# An antibody Fv at the helical face of a fatty-acid binding domain

## The starting complex

The target is a lipocalin/cytosolic fatty-acid binding domain-containing protein from the nematode family Panagrolaimidae, and the binder is an antibody Fv.

Target sequence: MDAFIGKWEHVECENFDAYMKQIGVGMIQRKMAGALKPTITYEKNGNKWKITVASSVKNTVTEFELDVEFEETTPDGRKAKSTFHFENGKLIQIQKSDKDSRFERWIEGDHLITTGECEGVKYKRVNKRV

Starting design: VH: QVQLVQSGAEVKKPGSSVKVSCKASGGSSNNGYSVISWVRQAPGQGLEWMGGILLLNGFTNYAQKFQGRVTITADESTSTAYMELSSLRSEDTAVYYCARAEGRSGMDVWGQGTTVTVSS VL: DIQMTQSPSSVSTSVGDRVTITCRASQDIGDGLAWYQQKPGKAPKLLIYDYDKLHSGVPSRFSGSGSGTDFTLTISTLQPEDFATYYCQQEYQLPLTFGGGTKVDIK

Structure prediction before any mutation:
Amino acid sequence: MDAFIGKWEHVECENFDAYMKQIGVGMIQRKMAGALKPTITYEKNGNKWKITVASSVKNTVTEFELDVEFEETTPDGRKAKSTFHFENGKLIQIQKSDKDSRFERWIEGDHLITTGECEGVKYKRVNKRV
Amino acid sequence: QVQLVQSGAEVKKPGSSVKVSCKASGGSSNNGYSVISWVRQAPGQGLEWMGGILLLNGFTNYAQKFQGRVTITADESTSTAYMELSSLRSEDTAVYYCARAEGRSGMDVWGQGTTVTVSS
Amino acid sequence: DIQMTQSPSSVSTSVGDRVTITCRASQDIGDGLAWYQQKPGKAPKLLIYDYDKLHSGVPSRFSGSGSGTDFTLTISTLQPEDFATYYCQQEYQLPLTFGGGTKVDIK
């Protein structure tokens, strides 16, 4: 998992509108959020990981230990319980809320691939190492 | 429950700027995907979308007509959005509304409106 | 930009009448249409989103229909409080755009 450490610039995203619709995001919000090009930073301190998603207004920070459940608020405003697992080169996040999501993250060369899925609707995002 | 309260009426001279505030009160809106839009209505005219801000990260989109003259910002700590319109002209005389889109609905909460009058 | 053309621009009608207002988009907007009601001196009020979904608290005499480029707001039995101006708005593409409005007046 140490290969995730570093900064990753946005390259592309597929099917994010359909995913956002599936989790209950309205059309105005989806059109605004579809223009997101997040830069992501991974850091490690002992057994604790930190993911920072940079923005012009605020940085969204997620801190976790592998295999330890924690509470978070999703970007669409839901309260959720998430657990991160690392298996076979993939960082897997199980996010439990009124609608559950599964995220998978892995590295292909200098590219970070993210997928998210809710009730059979899946999106894919690609970031590139800086 | 959630209410949007706007700043009071303003009278401005041509060439000046105006900044209108829009404060959320009553409920909690921590939904990062919420969008605050600014919509204006000149006397006797229809509704015109000026632009909006995504509260998640401050991403803004402006209608081309206002590009270069409008700036929309948000301060999460005070639950307040702002719209600033520069280089005012008489045709900018209008009521300016803020409106929120959250959840599955469209613009479901509106401010009371702020009258801006531009005259010499 | 997507242009929204409303018709009629005004209608004179009576309490109890059925009122139909149409909205045409300059391109296919899928289901991305909302309807707003506005009374003089007041902010607009959301009636319909996703072209046919009633917003919470809106009376069932209001309905939306249509698809693609042609959309309709219907008031099945006009009430005294329904005299207002109605606007359609597309939510399909930025910038968001409104129709020119339809004023529903007492006959």

Residues are numbered sequentially along each chain, and binder residues are labelled heavy or light. Whether a change raises or lowers binding comes from computation, as do all the structures, and none of it has been checked by measurement.

The Fv sits over a helical stretch of the target bearing Met27, Ile28 and Met32. Heavy Val35, Ala101 and Met107 join light Glu91 and Leu96 around target Ile28. CDR-H1 reaches the target loop at Pro75, while CDR-H2 runs past target Leu36 to the loop from Ser55 to Lys58. Each mutant is built on, and compared with, the current lead, initially this design.

## CDR-H1 and the light-chain edge

The first mutant is heavy Tyr33→Asp + heavy Leu56→Ile. Heavy Tyr33 lies against target Met20, Val25, Ala33, Pro75 and Asp76 and shares a backbone hydrogen bond with Pro75, while heavy Leu56 touches target Leu36. Against the target, this form is predicted to perform far worse than the current lead. Heavy Ile56 reaches target Pro75, but heavy Asp33 only grazes target Gln29 and Asp76. A short, charged side chain probably suits this largely nonpolar patch poorly, especially beside another aspartate.

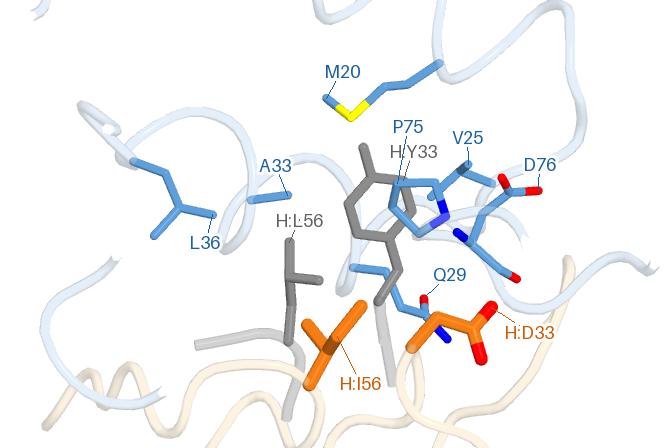
Heavy Tyr33→Asp + heavy Leu56→Ile near target Met20, Leu36, Pro75 and Asp76, with old side chains gray, new ones orange and target residues blue. These views use one predicted model apiece and draw its polar contacts as dashes; the text follows the consensus of the predictions, so the two can differ.

In light Gly32→Tyr + light Glu91→Asp + light Tyr92→Gly, the original glycine skims target Met27, the glutamate rests on target Met27 and Ile28, and the tyrosine makes a backbone hydrogen bond to target Lys31. Taken as a set, the mutations may well give much weaker binding than the current lead in the model. Light Tyr32 packs against target Met27 and hydrogen-bonds to Arg30, but light Asp91 and Gly92 hardly reach the helix. The gain at the rim apparently cannot offset the looser CDR-L3 contact.

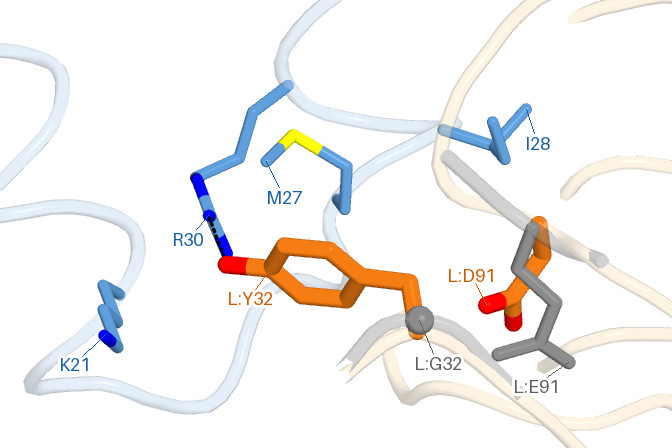
Light Glu91→Asp + light Gly32→Tyr near target Met27, Ile28 and Arg30, with the old binder laid onto the new pose.

Heavy Tyr33→His + heavy Thr60→Glu replaces the ring spanning target Met20 to Pro75 and a threonine that brushes target Met32. Taken together, the pair appears in the calculation to disfavor binding strongly. No reliable pose emerges, so contacts cannot explain the result. Histidine may be too small and polar for the site, though the added charge could also matter.

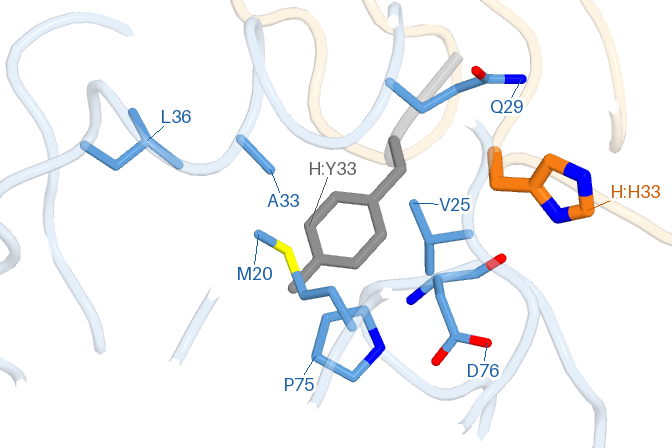
Heavy Tyr33→His with target Met20, Val25, Ala33, Pro75 and Asp76.

## CDR-H2 and the helical patch

The next mutant is heavy Leu54→Tyr + heavy Asn57→Asp + heavy Thr60→Phe. The leucine covers target Met32, Ala33 and Leu36, the asparagine makes backbone hydrogen bonds to target Ser56 and Val57, and the threonine is marginal. If tested, the mutant is expected to come out far behind the current lead. Heavy Tyr54 trades target Leu36 for Gln29. Heavy Asp57 touches Leu36 but loses the backbone bonds, and heavy Phe60 adds little. Losing the hold on the target loop while placing a charge against leucine is a plausible cost.

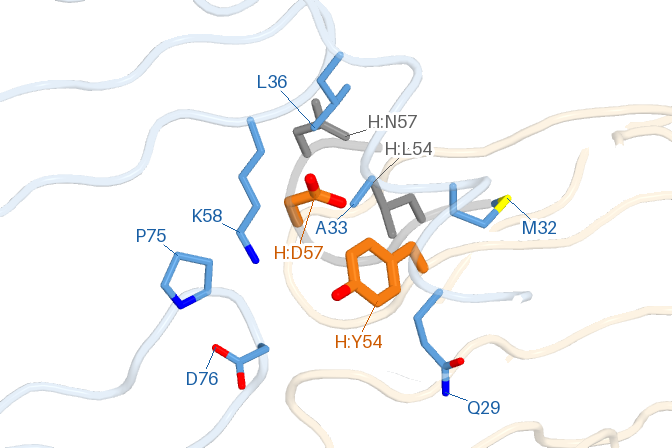
Heavy Asn57→Asp + heavy Leu54→Tyr near target Gln29, Met32, Ala33 and Leu36.

Heavy Ala101→Thr + light Gly32→Met enlarges an alanine that contacts target Ile28 and a glycine at the fringe of target Met27. The computed comparison with the current lead comes out worse. The threonine still meets Ile28 and the methionine packs on Met27, but CDR-H2 gives up contacts with target Met32, Leu36 and Ser55. The extra bulk may nudge the Fv out of position.

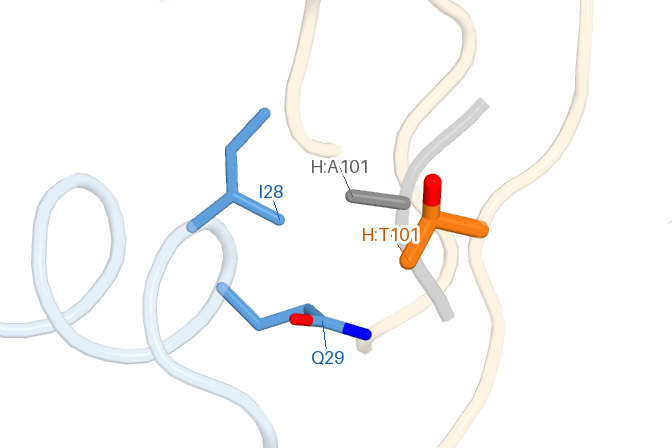
Heavy Ala101→Thr beside target Ile28 and Gln29.

Heavy Leu56→Ile + heavy Asn57→Tyr + light Glu91→Thr alters the residues that touch target Leu36, the Ser55 loop, and Met27 and Ile28, respectively. Against the target, this form is predicted to perform better than the current lead, and all three mutations are carried forward. Heavy Tyr57 spreads over target Leu36, Val53 and Thr60, with a backbone hydrogen bond to Ser55. Heavy Ile56 packs against target Thr60 and Pro75, and heavy Phe59 gains target Leu36. Light Thr91 keeps both helix contacts without a charge. Broader nonpolar coverage is the likely benefit, although no single mutation can be credited. Heavy Ile56 also appeared in the first mutant, so it evidently does not rule out a gain.

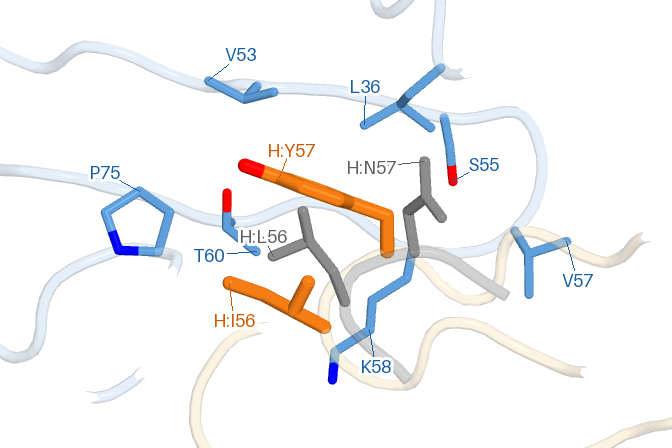
Heavy Asn57→Tyr + heavy Leu56→Ile with target Leu36, Val53, Ser55, Thr60 and Pro75.

Heavy Gly32→Asn + heavy Leu54→Val + heavy Tyr57→Leu changes a glycine skirting the target's Pro75 loop, the leucine on target Met32 and Ala33, and the newly placed tyrosine. The combined variant may well bind far less tightly than the current lead, according to the prediction. Heavy Asn32 finds no stable partner, heavy Val54 retains only target Met32, and heavy Leu57 touches target Pro75 instead of the tyrosine's patch. The smaller CDR-H2 side chains seem to lack the reach, hydrophobic though they are.

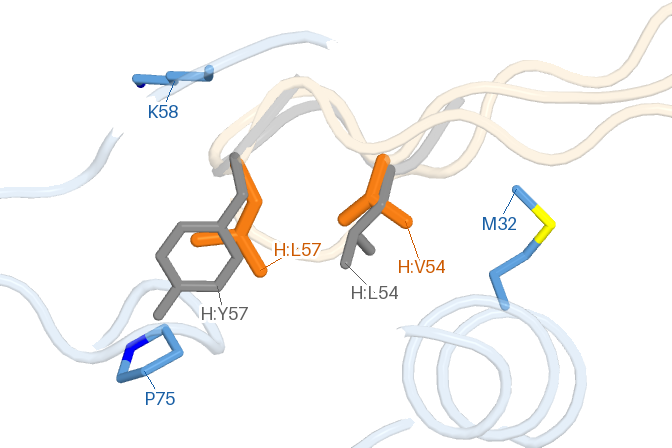
Heavy Tyr57→Leu + heavy Leu54→Val near target Met32, Lys58 and Pro75, with the old binder laid onto the new pose.

Heavy Tyr33→Lys + heavy Leu55→Gly + light Tyr92→His removes the CDR-H1 ring and changes two residues making backbone hydrogen bonds, to target Lys58 and Lys31 respectively. As modelled, the set appears to disfavor binding heavily. Light His92 keeps its bond, but heavy Gly55 does not. Heavy Lys33 contacts target Gln29 and Gly77 and forms no salt bridge with nearby Asp76. A flexible, charged chain is probably a poor stand-in for a broad ring, and glycine may loosen CDR-H2.

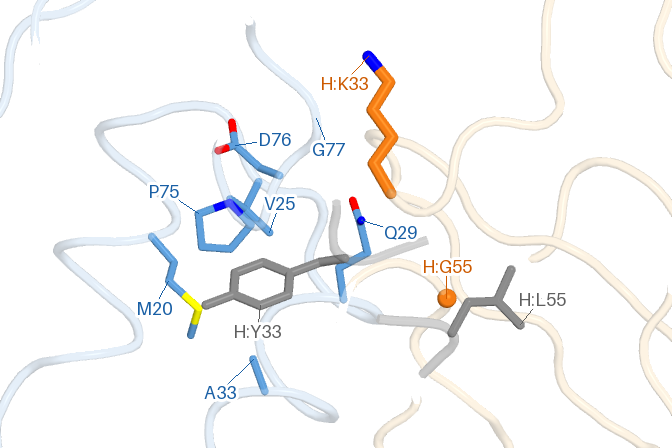
Heavy Tyr33→Lys + heavy Leu55→Gly near target Gln29, Pro75, Asp76 and Gly77.

In heavy Tyr57→Met + heavy Phe59→Ile + heavy Gly106→Asn, the two original rings share target Leu36, the phenylalanine also covers target Ala35, and the glycine lies just off target Ile28. In a test, this mutant would be expected to trail the current lead by a wide margin. Heavy Ile59 preserves its contacts, while heavy Met57 keeps target Leu36 and Ser55 but misses Val53 and Thr60. Heavy Asn106 presses on Ile28, and light Asp31 loses a salt bridge to target Lys21. Reduced coverage and a polar group against isoleucine may both contribute.

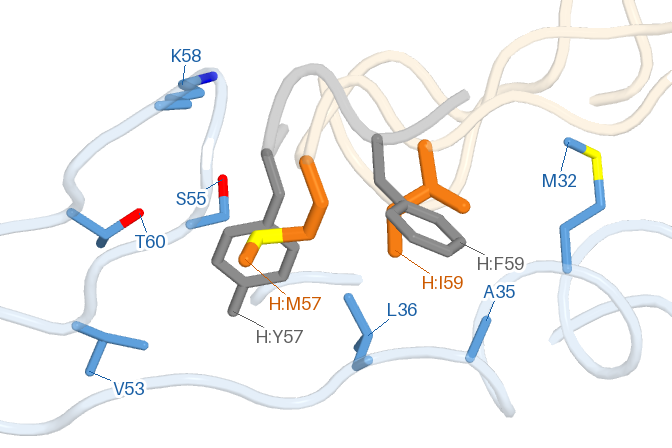
Heavy Tyr57→Met + heavy Phe59→Ile with target Ala35, Leu36, Val53, Ser55 and Thr60.

## Around target Ile28

Heavy Gly32→Lys + light Gln89→Arg adds positive charge at the glycine beside the target's Pro75 loop and at a glutamine with no regular target contact. Set against the current lead, the computed result is worse. The lysine finds no lasting partner, and the arginine just reaches target Ile28. Backbone hydrogen bonds from heavy Tyr33 to target Pro75 and from heavy Gly103 to target Gly26 disappear, suggesting that the mutations unsettle the loops for little return.

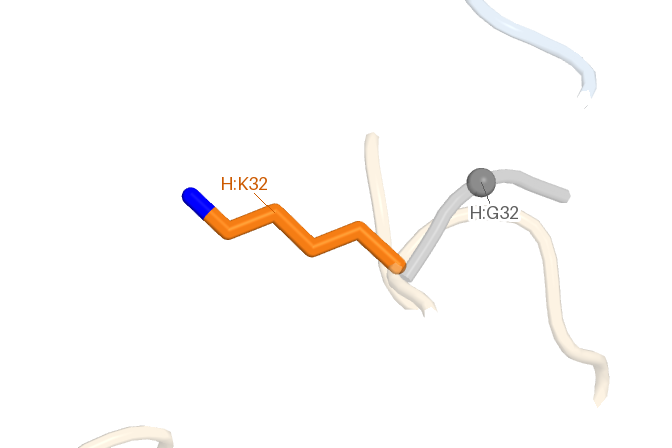
Heavy Gly32→Lys, with the old binder laid onto the new pose and no target residue near enough to draw.

Heavy Val35→Trp + heavy Arg104→Lys changes a valine nestled against target Ile28, Gln29 and Met32 and an arginine that touches target Gly24 near the like-charged Lys99. Against the target, this form performs far worse than the current lead in the prediction. The complex cannot be placed with confidence, leaving no contacts to interpret. Crowding by tryptophan at so central a site is a reasonable guess, as lysine is the milder change.

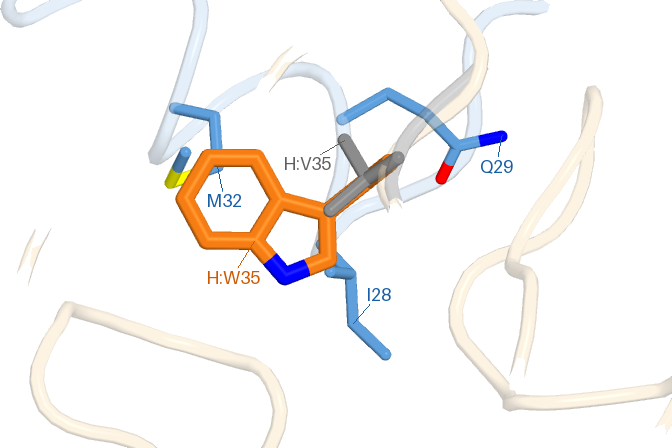
Heavy Val35→Trp with target Ile28, Gln29 and Met32, the variant laid onto the earlier design's pose.

Heavy Gly52→Pro + heavy Glu102→Ser concerns two residues that only brush the target, at Met32 and Gln29 respectively. As a pair, they may well leave predicted binding much weaker than that of the current lead. The pose shifts, with heavy Pro52 meeting target Ile28 and heavy Ser102 making no consistent contact. Heavy Tyr33 slips off target Met20, Val25 and Gln29. Proline may distort the backbone at the base of CDR-H2, with effects that spread across the interface.

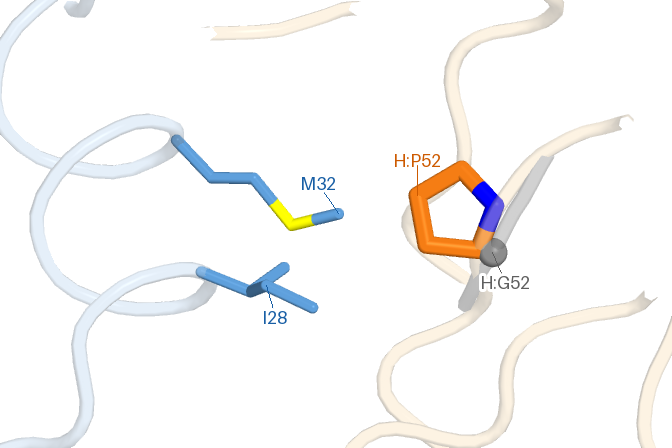
Heavy Gly52→Pro near target Ile28 and Met32, with the old binder laid onto the new pose.

## The heavy-chain loops and their flanks

Heavy Gly58→Ala + heavy Glu102→Ala changes a glycine that skims target Val57 and Lys58 and the glutamate at the edge of target Gln29. Taken together, the mutations appear to favor binding in the model, and both enter the current lead. Heavy Ala58 packs against Val57 and Lys58, and heavy Tyr57 gains a hydrogen bond to target Thr60. Heavy Ala102 remains peripheral. The added methyl group may fill a gap and steady CDR-H2, although removing an unpaired charge could also help.

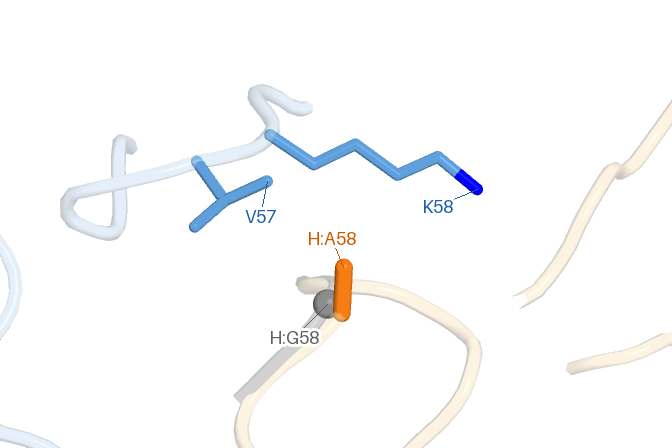
Heavy Gly58→Ala beside target Val57 and Lys58.

Heavy Tyr57→Gln + light Gly32→Arg + light Leu96→Met replaces the ring on target Leu36, Val53 and Thr60, the glycine near target Met27, and a leucine on target Ile28. If tested, the mutant is predicted to fall well behind the current lead. No dependable binding mode is found, so the cause is uncertain. Glutamine can hydrogen-bond but lacks the ring's nonpolar face, and arginine may crowd the light-chain edge.

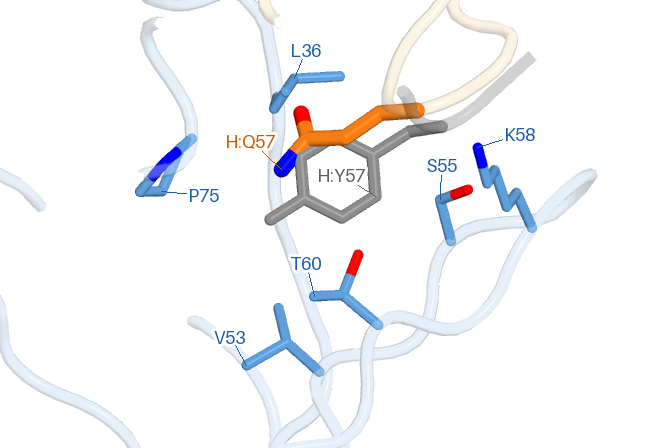
Heavy Tyr57→Gln with target Leu36, Val53, Ser55 and Thr60.

In heavy Gly32→Asp + heavy Gly103→Pro + light Asp50→Met, the first glycine borders target Asp76, the second makes backbone hydrogen bonds to target Gly26 and Gln29, and the aspartate grazes target Met27. Relative to the current lead, the computed verdict is far worse. The pose is too uncertain to read. Proline has no backbone NH and restricts the loop, while the new aspartate could repel target Asp76, but neither explanation is established.

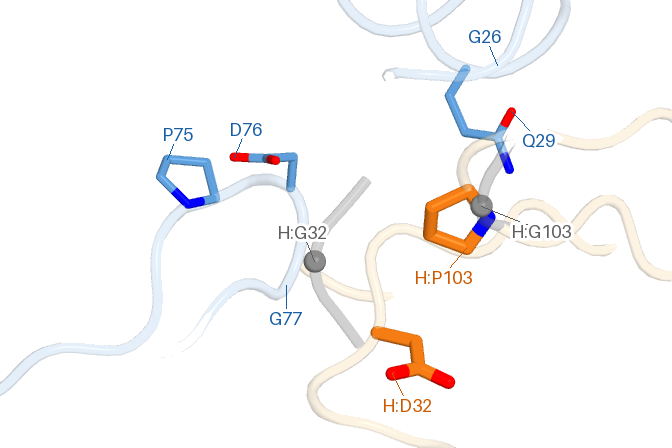
Heavy Gly103→Pro + heavy Gly32→Asp near target Gly26, Gln29 and Asp76.

Heavy Tyr33→Leu + heavy Gly103→Tyr + light Asp31→Phe alters the ring between target Ala33 and Pro75, the glycine bonded to target Gly26 and Gln29, and the salt-bridge partner of target Lys21. Against the target, this form is expected to do much worse than the current lead. Heavy Tyr103 keeps the Gly26 bond and adds hydrogen bonds to target Ile23 and Asp76. However, heavy Leu33 loses Ala33 and the Pro75 backbone bond, the salt bridge goes, and heavy Tyr57 loses target Val53 and its hydrogen bond to Thr60. The new bonds apparently do not repay these losses.

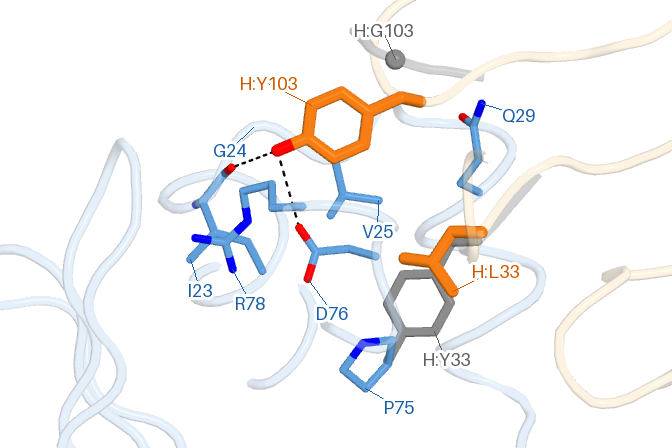
Heavy Tyr33→Leu + heavy Gly103→Tyr near target Ile23, Gly24, Val25, Pro75 and Asp76.

Heavy Tyr33→Pro + heavy Leu55→Ile + light Thr91→Leu changes the same CDR-H1 ring, the leucine whose backbone bonds to target Lys58, and the threonine on target Met27 and Ile28. Taken as a whole, the variant may well bind much less tightly than the current lead, by prediction. Light Leu91 keeps both contacts, and the Lys58 bond passes to heavy Ile56. Heavy Pro33 retains only target Gln29 and Asp76, and heavy Tyr57 again loses Val53 and its bond to Thr60. The missing ring is a likely contributor, as in the other mutants at this position.

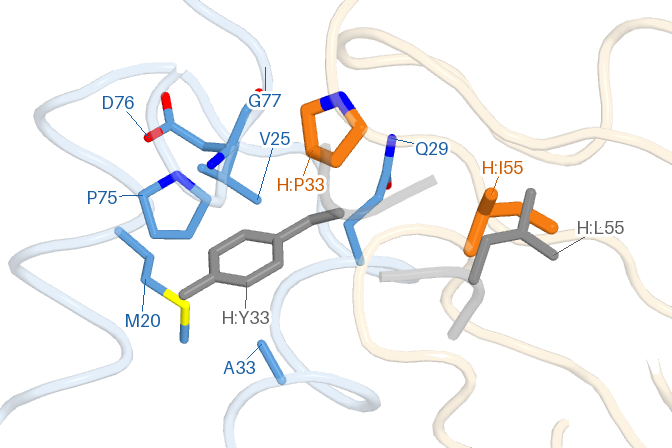
Heavy Tyr33→Pro + heavy Leu55→Ile near target Val25, Gln29, Ala33, Pro75 and Asp76.

## The assembled interface

The best design overall carries heavy Leu56→Ile + heavy Asn57→Tyr + heavy Gly58→Ala + heavy Glu102→Ala + light Glu91→Thr. It is predicted to bind far better than the starting design, with a confidently modelled interface.

Final design: VH: QVQLVQSGAEVKKPGSSVKVSCKASGGSSNNGYSVISWVRQAPGQGLEWMGGILLIYAFTNYAQKFQGRVTITADESTSTAYMELSSLRSEDTAVYYCARAAGRSGMDVWGQGTTVTVSS VL: DIQMTQSPSSVSTSVGDRVTITCRASQDIGDGLAWYQQKPGKAPKLLIYDYDKLHSGVPSRFSGSGSGTDFTLTISTLQPEDFATYYCQQTYQLPLTFGGGTKVDIK

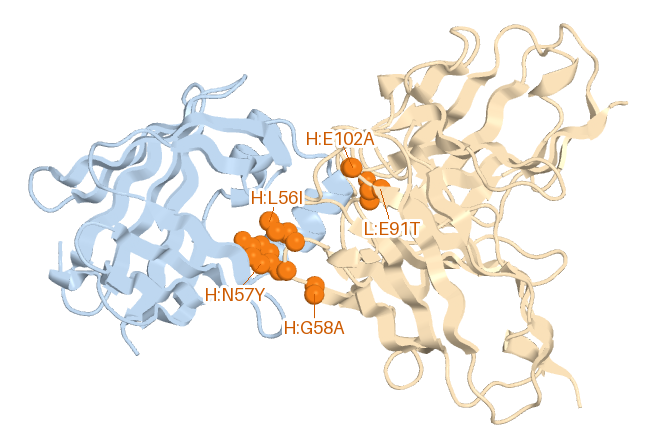
The whole final complex, with the target pale blue, the binder pale orange and the side chains that differ from the start shown as orange spheres.

## What the target wants from a binder

The predictions favor a tyrosine on each side of the target's helical patch. Heavy Tyr33 spans target Val25, Ala33 and Pro75, while heavy Tyr57 covers target Leu36, Val53 and Thr60 and hydrogen-bonds to the last. Every mutant replacing either tyrosine fares far worse, though each also carries other mutations.

Between them, the models favor a close nonpolar fit. Heavy Val35, Ala101 and Met107 and light Thr91 and Leu96 surround target Ile28, while heavy Leu54 and Phe59 cover the stretch from target Met32 to Leu36. Heavy Ile56 and Ala58 extend the packing, and alanine serves at heavy position 102. Polar contacts worth preserving include the backbone bonds of heavy Gly103 and the salt bridges from light Asp31 to target Lys21 and from heavy Glu76 to target Lys58.

The predictions argue against extra bulk at heavy positions 35 and 101, proline in place of the loop glycines, larger residues at position 32 of either chain, and unpartnered charges beside nonpolar surface. These cautions rest on combined mutants, and together they suggest that a new contact is of little use if it displaces the existing ones.